Mutations in a nanobody designed against KhpA

The target is the RNA-binding protein KhpA from Acidimicrobiia, possibly a single domain of it: MSDAETTDPVVDEVVEDDAAAEGGEPAANAKSVLEYLVKQVVDDPEAVSVSTSEGRRGGIQLDVRVGEGDMGRVIGKRGRIAQSIRTVVRAAAVKDDTTVDIEFVD

The starting nanobody, numbered sequentially like the target, is: QVQLQESGGGLVQPGGSLRLSCAASGFTFSLYAMRWYRQAPGEEREFVAFISGSGSIKNYADSVKGRFTISRDNGKNTLYLQMNSLKPEDTAVYFCVAVDVNLDESWGQGTQVTVSS

Co-folded model of the target and the binder:
């Protein structure tokens, strides 16, 4: 019962930045799900980025950018992949307590 | 069925205040984001304010920031709009709008606000 022991000393770097003063990220869960799903369908996952902004009618807008040649994979035949992504991400946004508008940006 | 009924509109002098209410029924109110819109005669409907289901996120049109406050009471299934420092250009019919998870909107009937001396 004396294993009071060990904080993990491998984290020596003091990265106490001003993020500690921040509130939570808006729509963090929806954003994470969106990034994950898009990365599964593209050729270049490292080129995927999602940015967050205030929607024009309130709520959160998520803009998705993908690597060259990858937008067709994300949209899919008749837009079916994008629609499936939107459905799942919007459901995930319930946990974030917000509505999300998702745009796939050229 | 989403049912929304606005109330609290009326005639008020410039610089005055009004509080609008929107009674909601027929759905789980706390799961829906809500908006206020307004429409002046001869104009298109204009976004006024947004509130998330729990109330943690609120957004306003630039024309009303600092003067209007959106709020909700999920225990009473009621949405509110506190309108202060009212101006003649705030004269409009104000609509309560419920937004589902698919971003589909359901609209109330509206309540008239008139700001005039």
């Amino acid at each position: 019962m004396s294993d009071a022991e060990t904080t993990d000393p491998v984290v020596d770097e003091v990265v106490e930045d001003d993020a500690a003063a921040e509130g939570g990220e808006p729509a963090a869960n929806a954003k994470s799900v969106l990034e994950y799903l898009v990365k599964q369908v593209v050729d270049d996952p490292e080129a995927v980025s999602v940015s967050t902004s205030e929607g024009r009618r309130g709520g959160i807008q998520l803009d998705v950018r993908v690597g060259e040649g990858d937008m067709g994979r994300v949209i899919g035949k008749r837009g079916r992949i994008a629609q499936s992504i939107r459905t799942v991400v919007r459901a995930a946004a319930v946990k974030d307590d917000t509505t999300v508008d998702i745009e796939f940006v050229d | 069925q989403v049912q929304l009924q606005e109330s609290g509109g009326g005639l008020v002098q410039p610089g005055g205040s009004l509080r609008l209410s929107c009674a909601a029924s027929g759905f789980t109110f706390s799961l829906y984001a809500m908006r206020w819109y307004r429409q002046a005669p001869g104009e298109e409907r204009e976004f006024v304010a947004f509130i998330s289901g729990s109330g943690s996120i609120k957004n306003y049109a630039d024309s009303v920031k600092g003067r209007f406050t959106i709020s909700r009471d999920n225990g009473k299934n009621t949405l509110y709009l506190q309108m202060n420092s009212l101006k003649p250009e705030d004269t409009a019919v104000y609509f309560c709008v419920a937004v589902d998870v698919n971003l589909d909107e359901s609209w109330g009937q509206g309540t008239q606000v008139t700001v005039s001396s």

All structures and binding effects described here are computed, and none has been measured.

1. The first variant combines F50Y in CDR2 with L103N in CDR3. Phe50 lies against target Gly58 and Gly59, and Leu103 against target Arg90, Thr99 and Asp101. The predicted grip on the target tightens, and this becomes the working design. In a shifted pose, Tyr50 hydrogen-bonds to the backbone and side chain of target Thr99, and Asn103 to target Asp101 and the Val100 backbone, while binder Val101 leaves Arg90. Polar groups appear to suit this strand, although neither mutation can be credited alone.

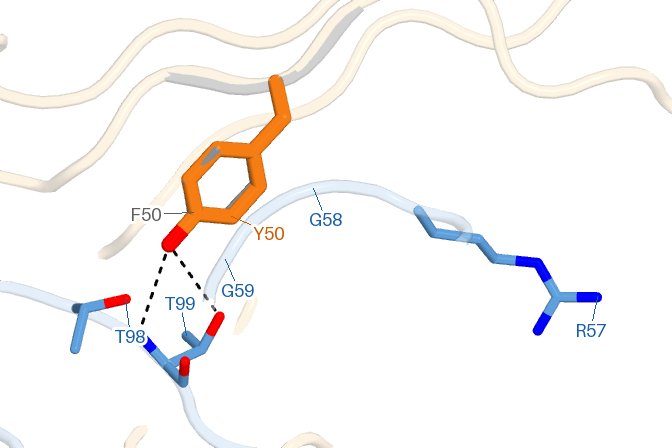
F50Y near target Arg57 to Gly59, Thr98 and Thr99, with the old binder overlaid on the new pose (old side chain gray, new orange, target residues blue). Here and below, any dashes link polar atoms that lie close in one sampled model; the text counts only contacts that most of the models share.

2. R35Y in CDR1 is paired with G55Y in CDR2. Arg35 rests against target Arg57 and hydrogen-bonds to its backbone, whereas Gly55 only grazes target Asp97. With both tyrosines introduced, binding is predicted to weaken greatly, and the pair is discarded. No reliable pose emerges, so crowding by the rings is only a conjecture.

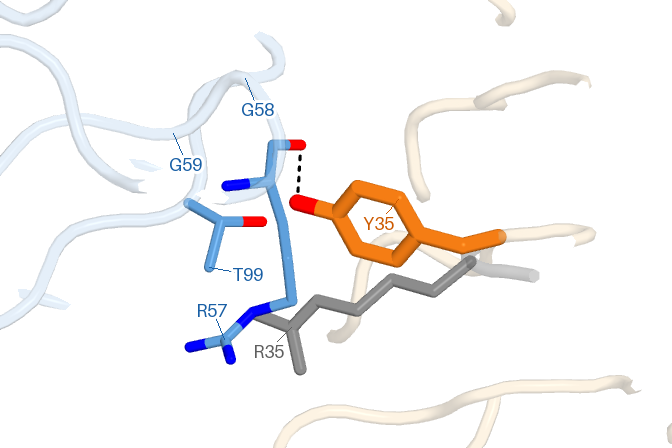
R35Y with target Arg57, Gly58, Gly59 and Thr99.

3. I57R replaces a CDR2 isoleucine that makes marginal contact with target Asp97 and Thr98. This variant is predicted to bind more tightly than the working design and takes its place. The pose shifts, and the binder's new Arg57 lies against target Ile60. Its longer side chain probably reaches surface that isoleucine cannot; no salt bridge appears.

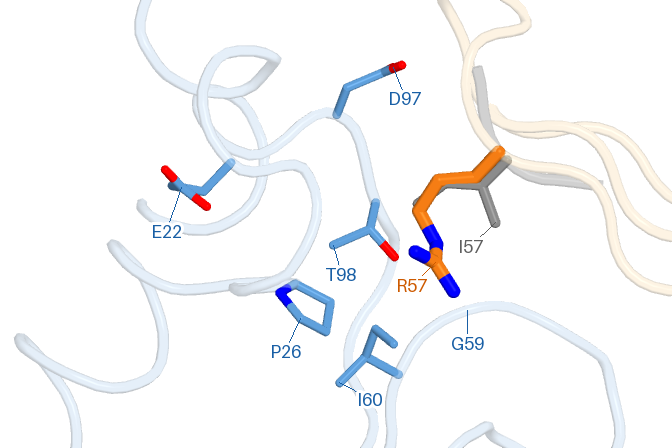
I57R with target Glu22, Pro26, Gly59, Ile60, Asp97 and Thr98.

4. A33Y and R35Y both alter CDR1, where Ala33 brushes target Thr99 and Arg35 holds target Arg57. The modelled grip loosens greatly, and neither mutation is kept. Again the complex cannot be placed with confidence. R35Y, shared with variant 2, is the natural suspect, but it is not isolated in either.

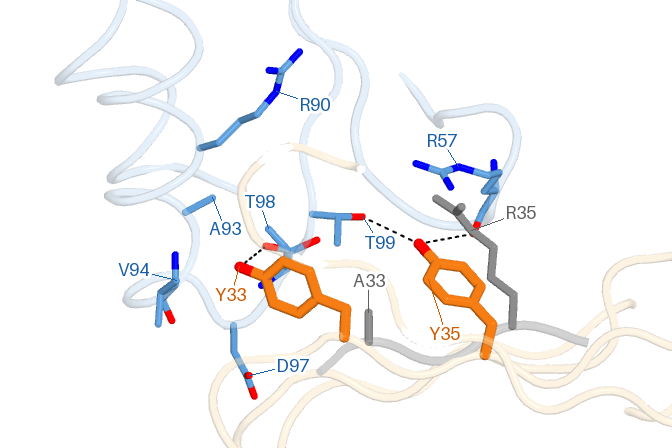
A33Y and R35Y with target Arg57, Arg90, Ala93, Val94 and Asp97 to Thr99.

5. Y50A and R57L change the CDR2 tyrosine that spans target Gly58, Gly59 and Thr99 and the arginine that meets target Ile60. With these in place, binding is expected to be far weaker, so the working design stands. There is no dependable pose to inspect, but alanine can supply neither the ring nor the hydroxyl of Tyr50, and leucine has less reach than arginine.

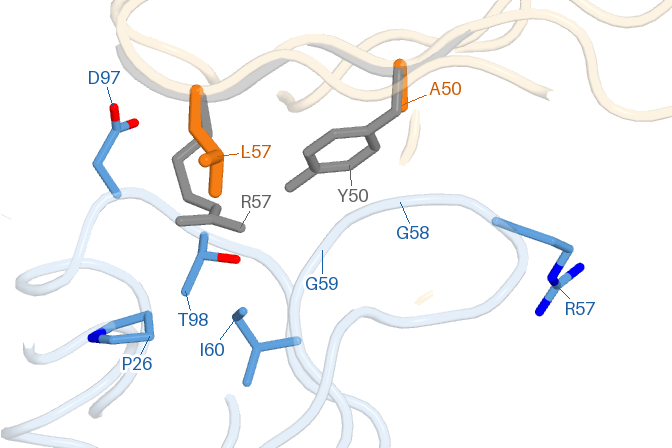
Y50A and R57L overlaid on the earlier pose, near target Pro26, Arg57 to Ile60, Asp97 and Thr98.

6. R35K changes the residue bonded to the backbone of target Arg57, and S56E replaces a CDR2 serine hydrogen-bonded to target Asp97. The variant is predicted to be much looser and is set aside. Neither new residue holds a stable contact, and as the pose shifts, binder Asn59 loses its bond to target Gly59 and binder Glu105 its salt bridge to target Arg57. Positive charge alone may be insufficient at position 35, though S56E confounds the comparison.

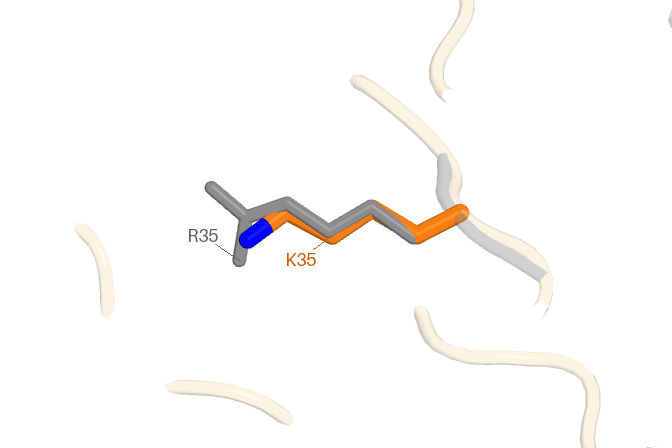
R35K, with the old binder overlaid on the new pose and no target residue near enough to draw.

7. G53A and S54K alter neighbouring CDR2 residues whose backbones hydrogen-bond to target Asp97, as does the Ser54 side chain. The computed grip tightens, and both mutations enter the working design. The backbone bonds persist and Lys54 lies against Asp97. Binder Ser52 and Ser56 gain bonds to that residue, and binder Arg57 reaches target Gly59. Alanine may steady the loop and lysine may complement the acid, but their contributions cannot be separated.

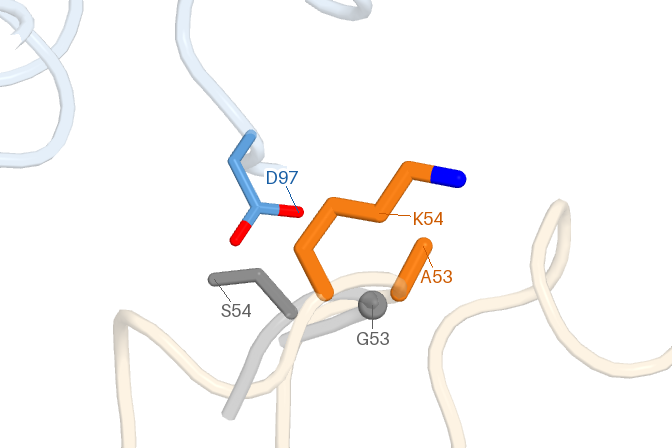
G53A and S54K with target Asp97.

8. R35H on its own replaces the arginine that lies against target Arg57, close to its like charge. If histidine is introduced, predicted binding weakens greatly, so Arg35 stays. His35 retains the packing and the backbone bond, yet the pose shifts and binder Asn59 loses contacts with target Glu54 and Gly59. The shorter side chain may keep its partner only by displacing CDR2.

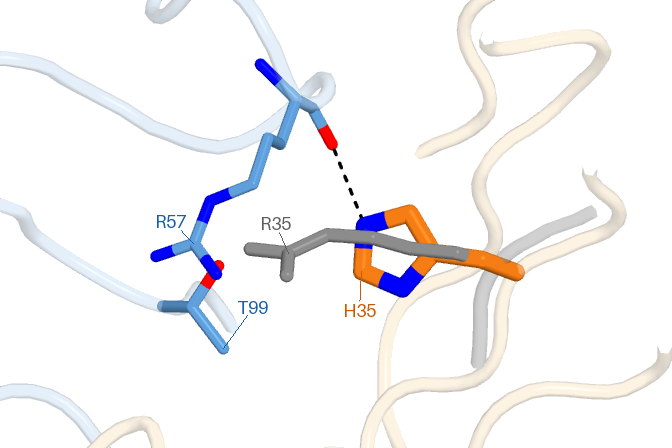
R35H with target Arg57 and Thr99.

9. S56E now appears alone, at a serine that bonds to target Asp97 through both backbone and side chain. It is predicted to be looser than the working design and is dropped. Only the backbone bond survives, and binder Arg57 leaves target Gly59. Exchanging a hydroxyl for a carboxylate beside Asp97 probably turns attraction into repulsion.

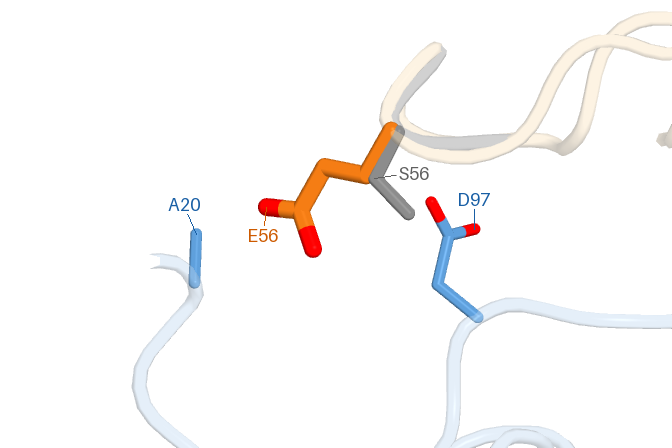
S56E with target Ala20 and Asp97.

10. Y50H substitutes a smaller ring for the tyrosine that covers target Gly58 and Gly59 and bonds to Thr99. The predicted grip loosens greatly, and tyrosine is retained. His50 still meets the glycines but bonds to the backbone of target Arg57 instead, while binder Arg57 moves from target Gly59 and Ile60 to Pro26 and Thr98. Histidine seems too short to bridge the glycines and Thr99.

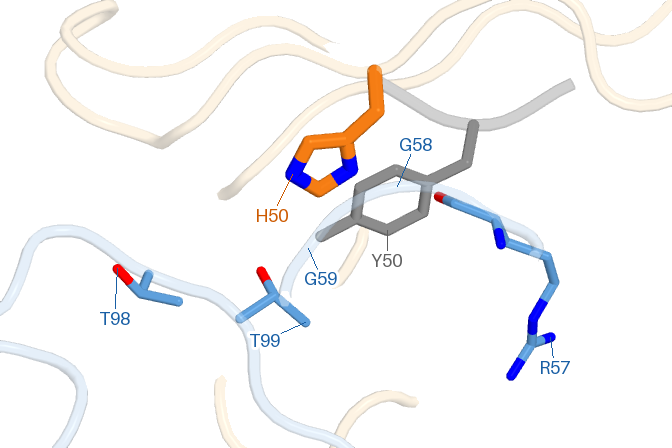
Y50H with target Arg57 to Gly59, Thr98 and Thr99.

11. V99K and N103D place charges in CDR3, where Val99 skims target Thr99 and Asn103 bonds to target Val100 and Asp101. With both introduced, binding is expected to weaken greatly, and they are rejected. Lys99 finds no lasting partner, Asp103 lies against target Arg90, and binder Arg35 no longer rests on target Arg57. Aspartate lacks the donor group of asparagine and may be repelled by Asp101, although the lysine could share responsibility.

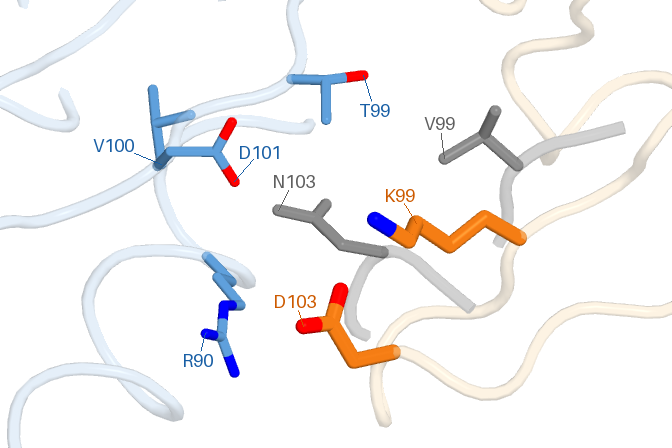
V99K and N103D with target Arg90, Thr99, Val100 and Asp101.

12. E105Y replaces the CDR3 glutamate that forms a salt bridge with target Arg57. The variant is modelled as far looser, so Glu105 remains. Tyr105 makes only glancing contact with that arginine, and the pose shifts. The acid probably secures target Arg57 and may offset the nearby charge of binder Arg35.

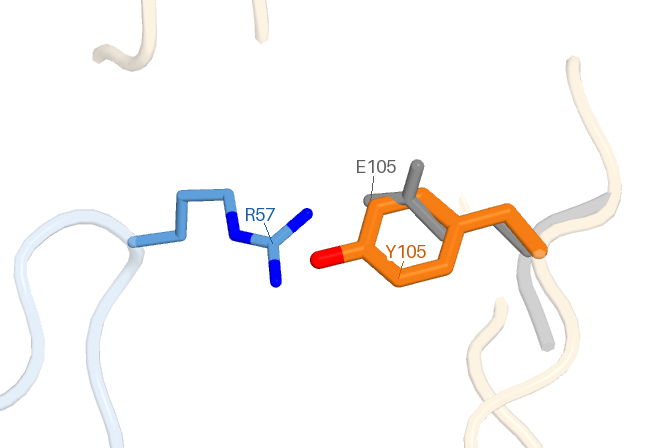
E105Y near target Arg57, with the old binder overlaid on the new pose.

13. S52R changes a CDR2 serine that sits against target Asp97 and bonds to its backbone and side chain. The computed grip loosens greatly, and the mutation is not adopted. No trustworthy pose is found. Although its charge complements Asp97, arginine probably cannot reproduce the close fit of a small hydroxyl.

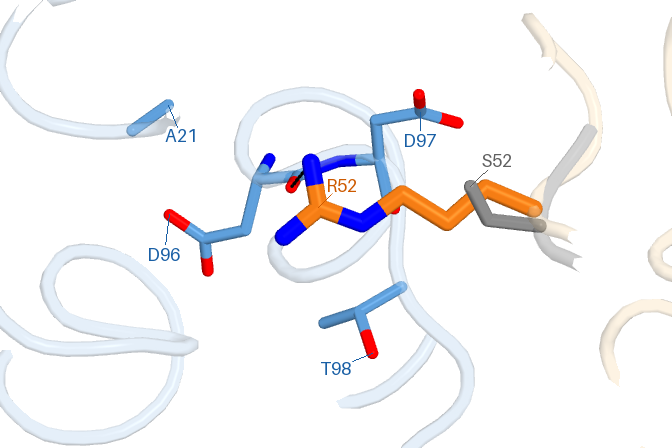
S52R with target Ala21, Asp96, Asp97 and Thr98.

14. S52K alters the same Asp97-bound serine, while E105L removes the salt-bridge partner of target Arg57. Together they are predicted to weaken binding greatly, leaving the working design unchanged. The binder adopts a different pose, with Lys52 against target Asp97 and bonded to the Lys95 backbone, and Leu105 without a consistent contact. Given variants 12 and 13, either mutation could be responsible.

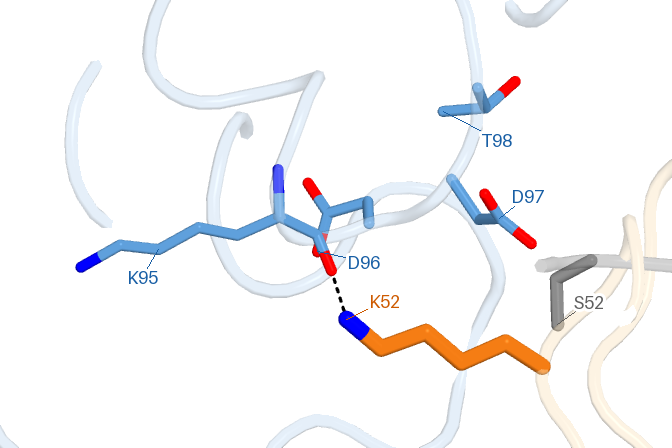
S52K with target Lys95 to Thr98.

15. Y50H and S56E are combined, replacing the tyrosine bonded to target Thr99 and the serine bonded to target Asp97. The predicted binding is much looser, and the pair is discarded. His50 again turns to the backbone of target Arg57, Glu56 sits near the like charge of Asp97, and binder Arg57 leaves target Ile60. The separate defects seem to persist without compensating for each other.

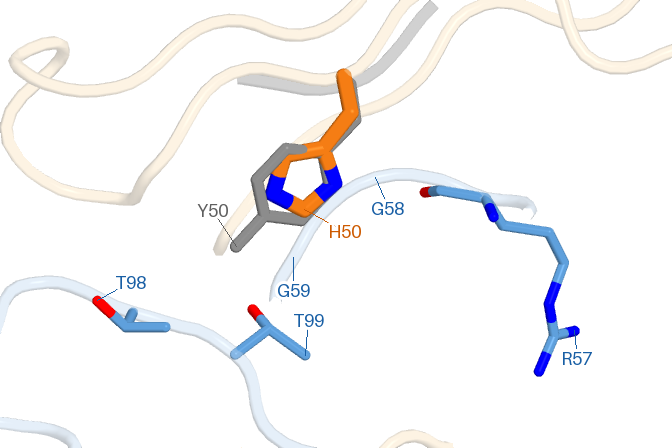
Y50H, in the double mutant, with target Arg57 to Gly59, Thr98 and Thr99.

16. R35E reverses the charge of the residue that lies against target Arg57 and bonds to its backbone. The modelled grip loosens greatly, and Arg35 is kept. Glu35 does form a salt bridge with that arginine, but the backbone bond disappears and, in the shifted pose, binder Tyr50 loses its contact with target Gly59 and its backbone bond and packing with Thr99. The new ion pair apparently costs more in alignment than it returns.

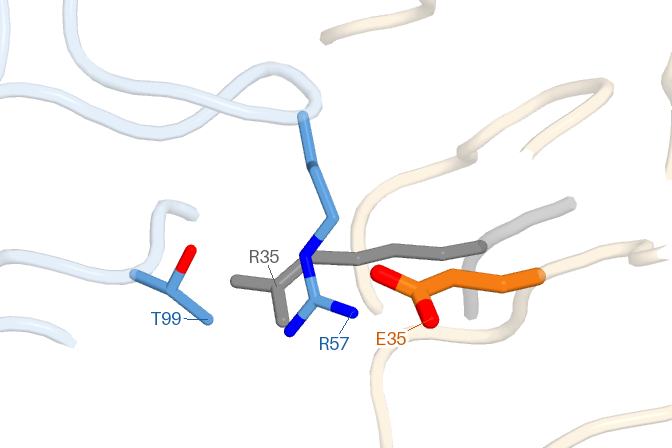
R35E with target Arg57 and Thr99.

17. Y50I and S52E replace the tyrosine spanning the target's glycines and Thr99 and the serine bonded to target Asp97. With both introduced, binding is predicted to weaken, and neither is carried forward. Ile50 touches only target Gly58, while Glu52 takes over the bonds to Thr99 but makes none to Asp97. Binder Asn59 also loses contacts. That takeover may explain why the loss is milder than with other replacements at these positions.

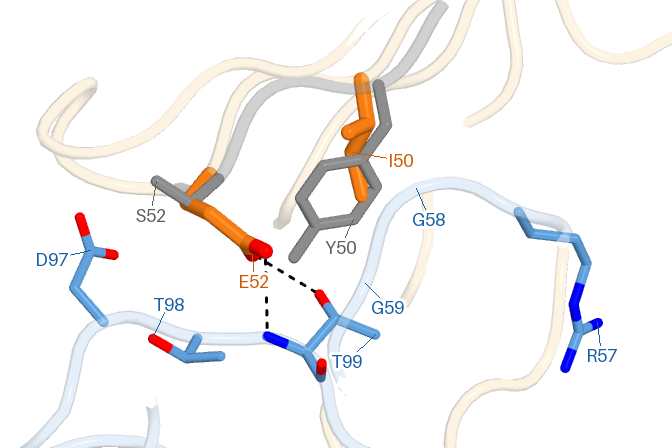
Y50I and S52E with target Arg57 to Gly59 and Asp97 to Thr99.

The best design overall is variant 7, which carries F50Y, G53A, S54K, I57R and L103N. It has a confidently modelled interface and is predicted to bind far better than the starting nanobody.

Its sequence is: QVQLQESGGGLVQPGGSLRLSCAASGFTFSLYAMRWYRQAPGEEREFVAYISAKGSRKNYADSVKGRFTISRDNGKNTLYLQMNSLKPEDTAVYFCVAVDVNNDESWGQGTQVTVSS

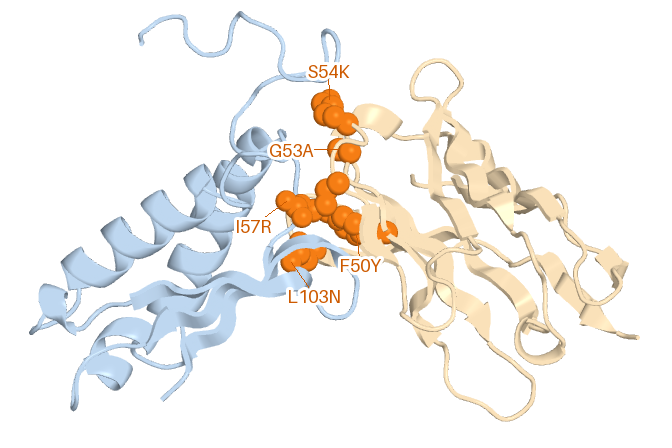
The final complex, with the target pale blue, the binder pale orange and the side chains that differ from the start as orange spheres.

The predictions favor a binder that holds the target's Arg57 and Asp97 loops together with the adjoining strands. At target Arg57, they favor binder Arg35 for packing and backbone bonding and Glu105 for a salt bridge, with framework Phe47 alongside. At target Asp97, they favor small hydroxyl side chains at binder positions 52 and 56, flanking Ala53 and Lys54, whose backbones also bond to it. Binder position 50 is best served by tyrosine, with its ring on target Gly58 and Gly59 and its hydroxyl at Thr99. A long arginine at binder position 57 reaches target Ile60, binder Asn59 bonds to target Glu54 and Gly59, and a neutral amide at binder position 103 appears to suit target Val100 and Asp101.

The predictions disfavor replacing Arg35, shortening Tyr50, enlarging Ser52, removing the charge of Glu105 and placing an acid next to target Asp97. Charge complementarity alone is a poor guide here, since an apparently well-matched charge can disturb the surrounding hydrogen bonds and lower the predicted affinity.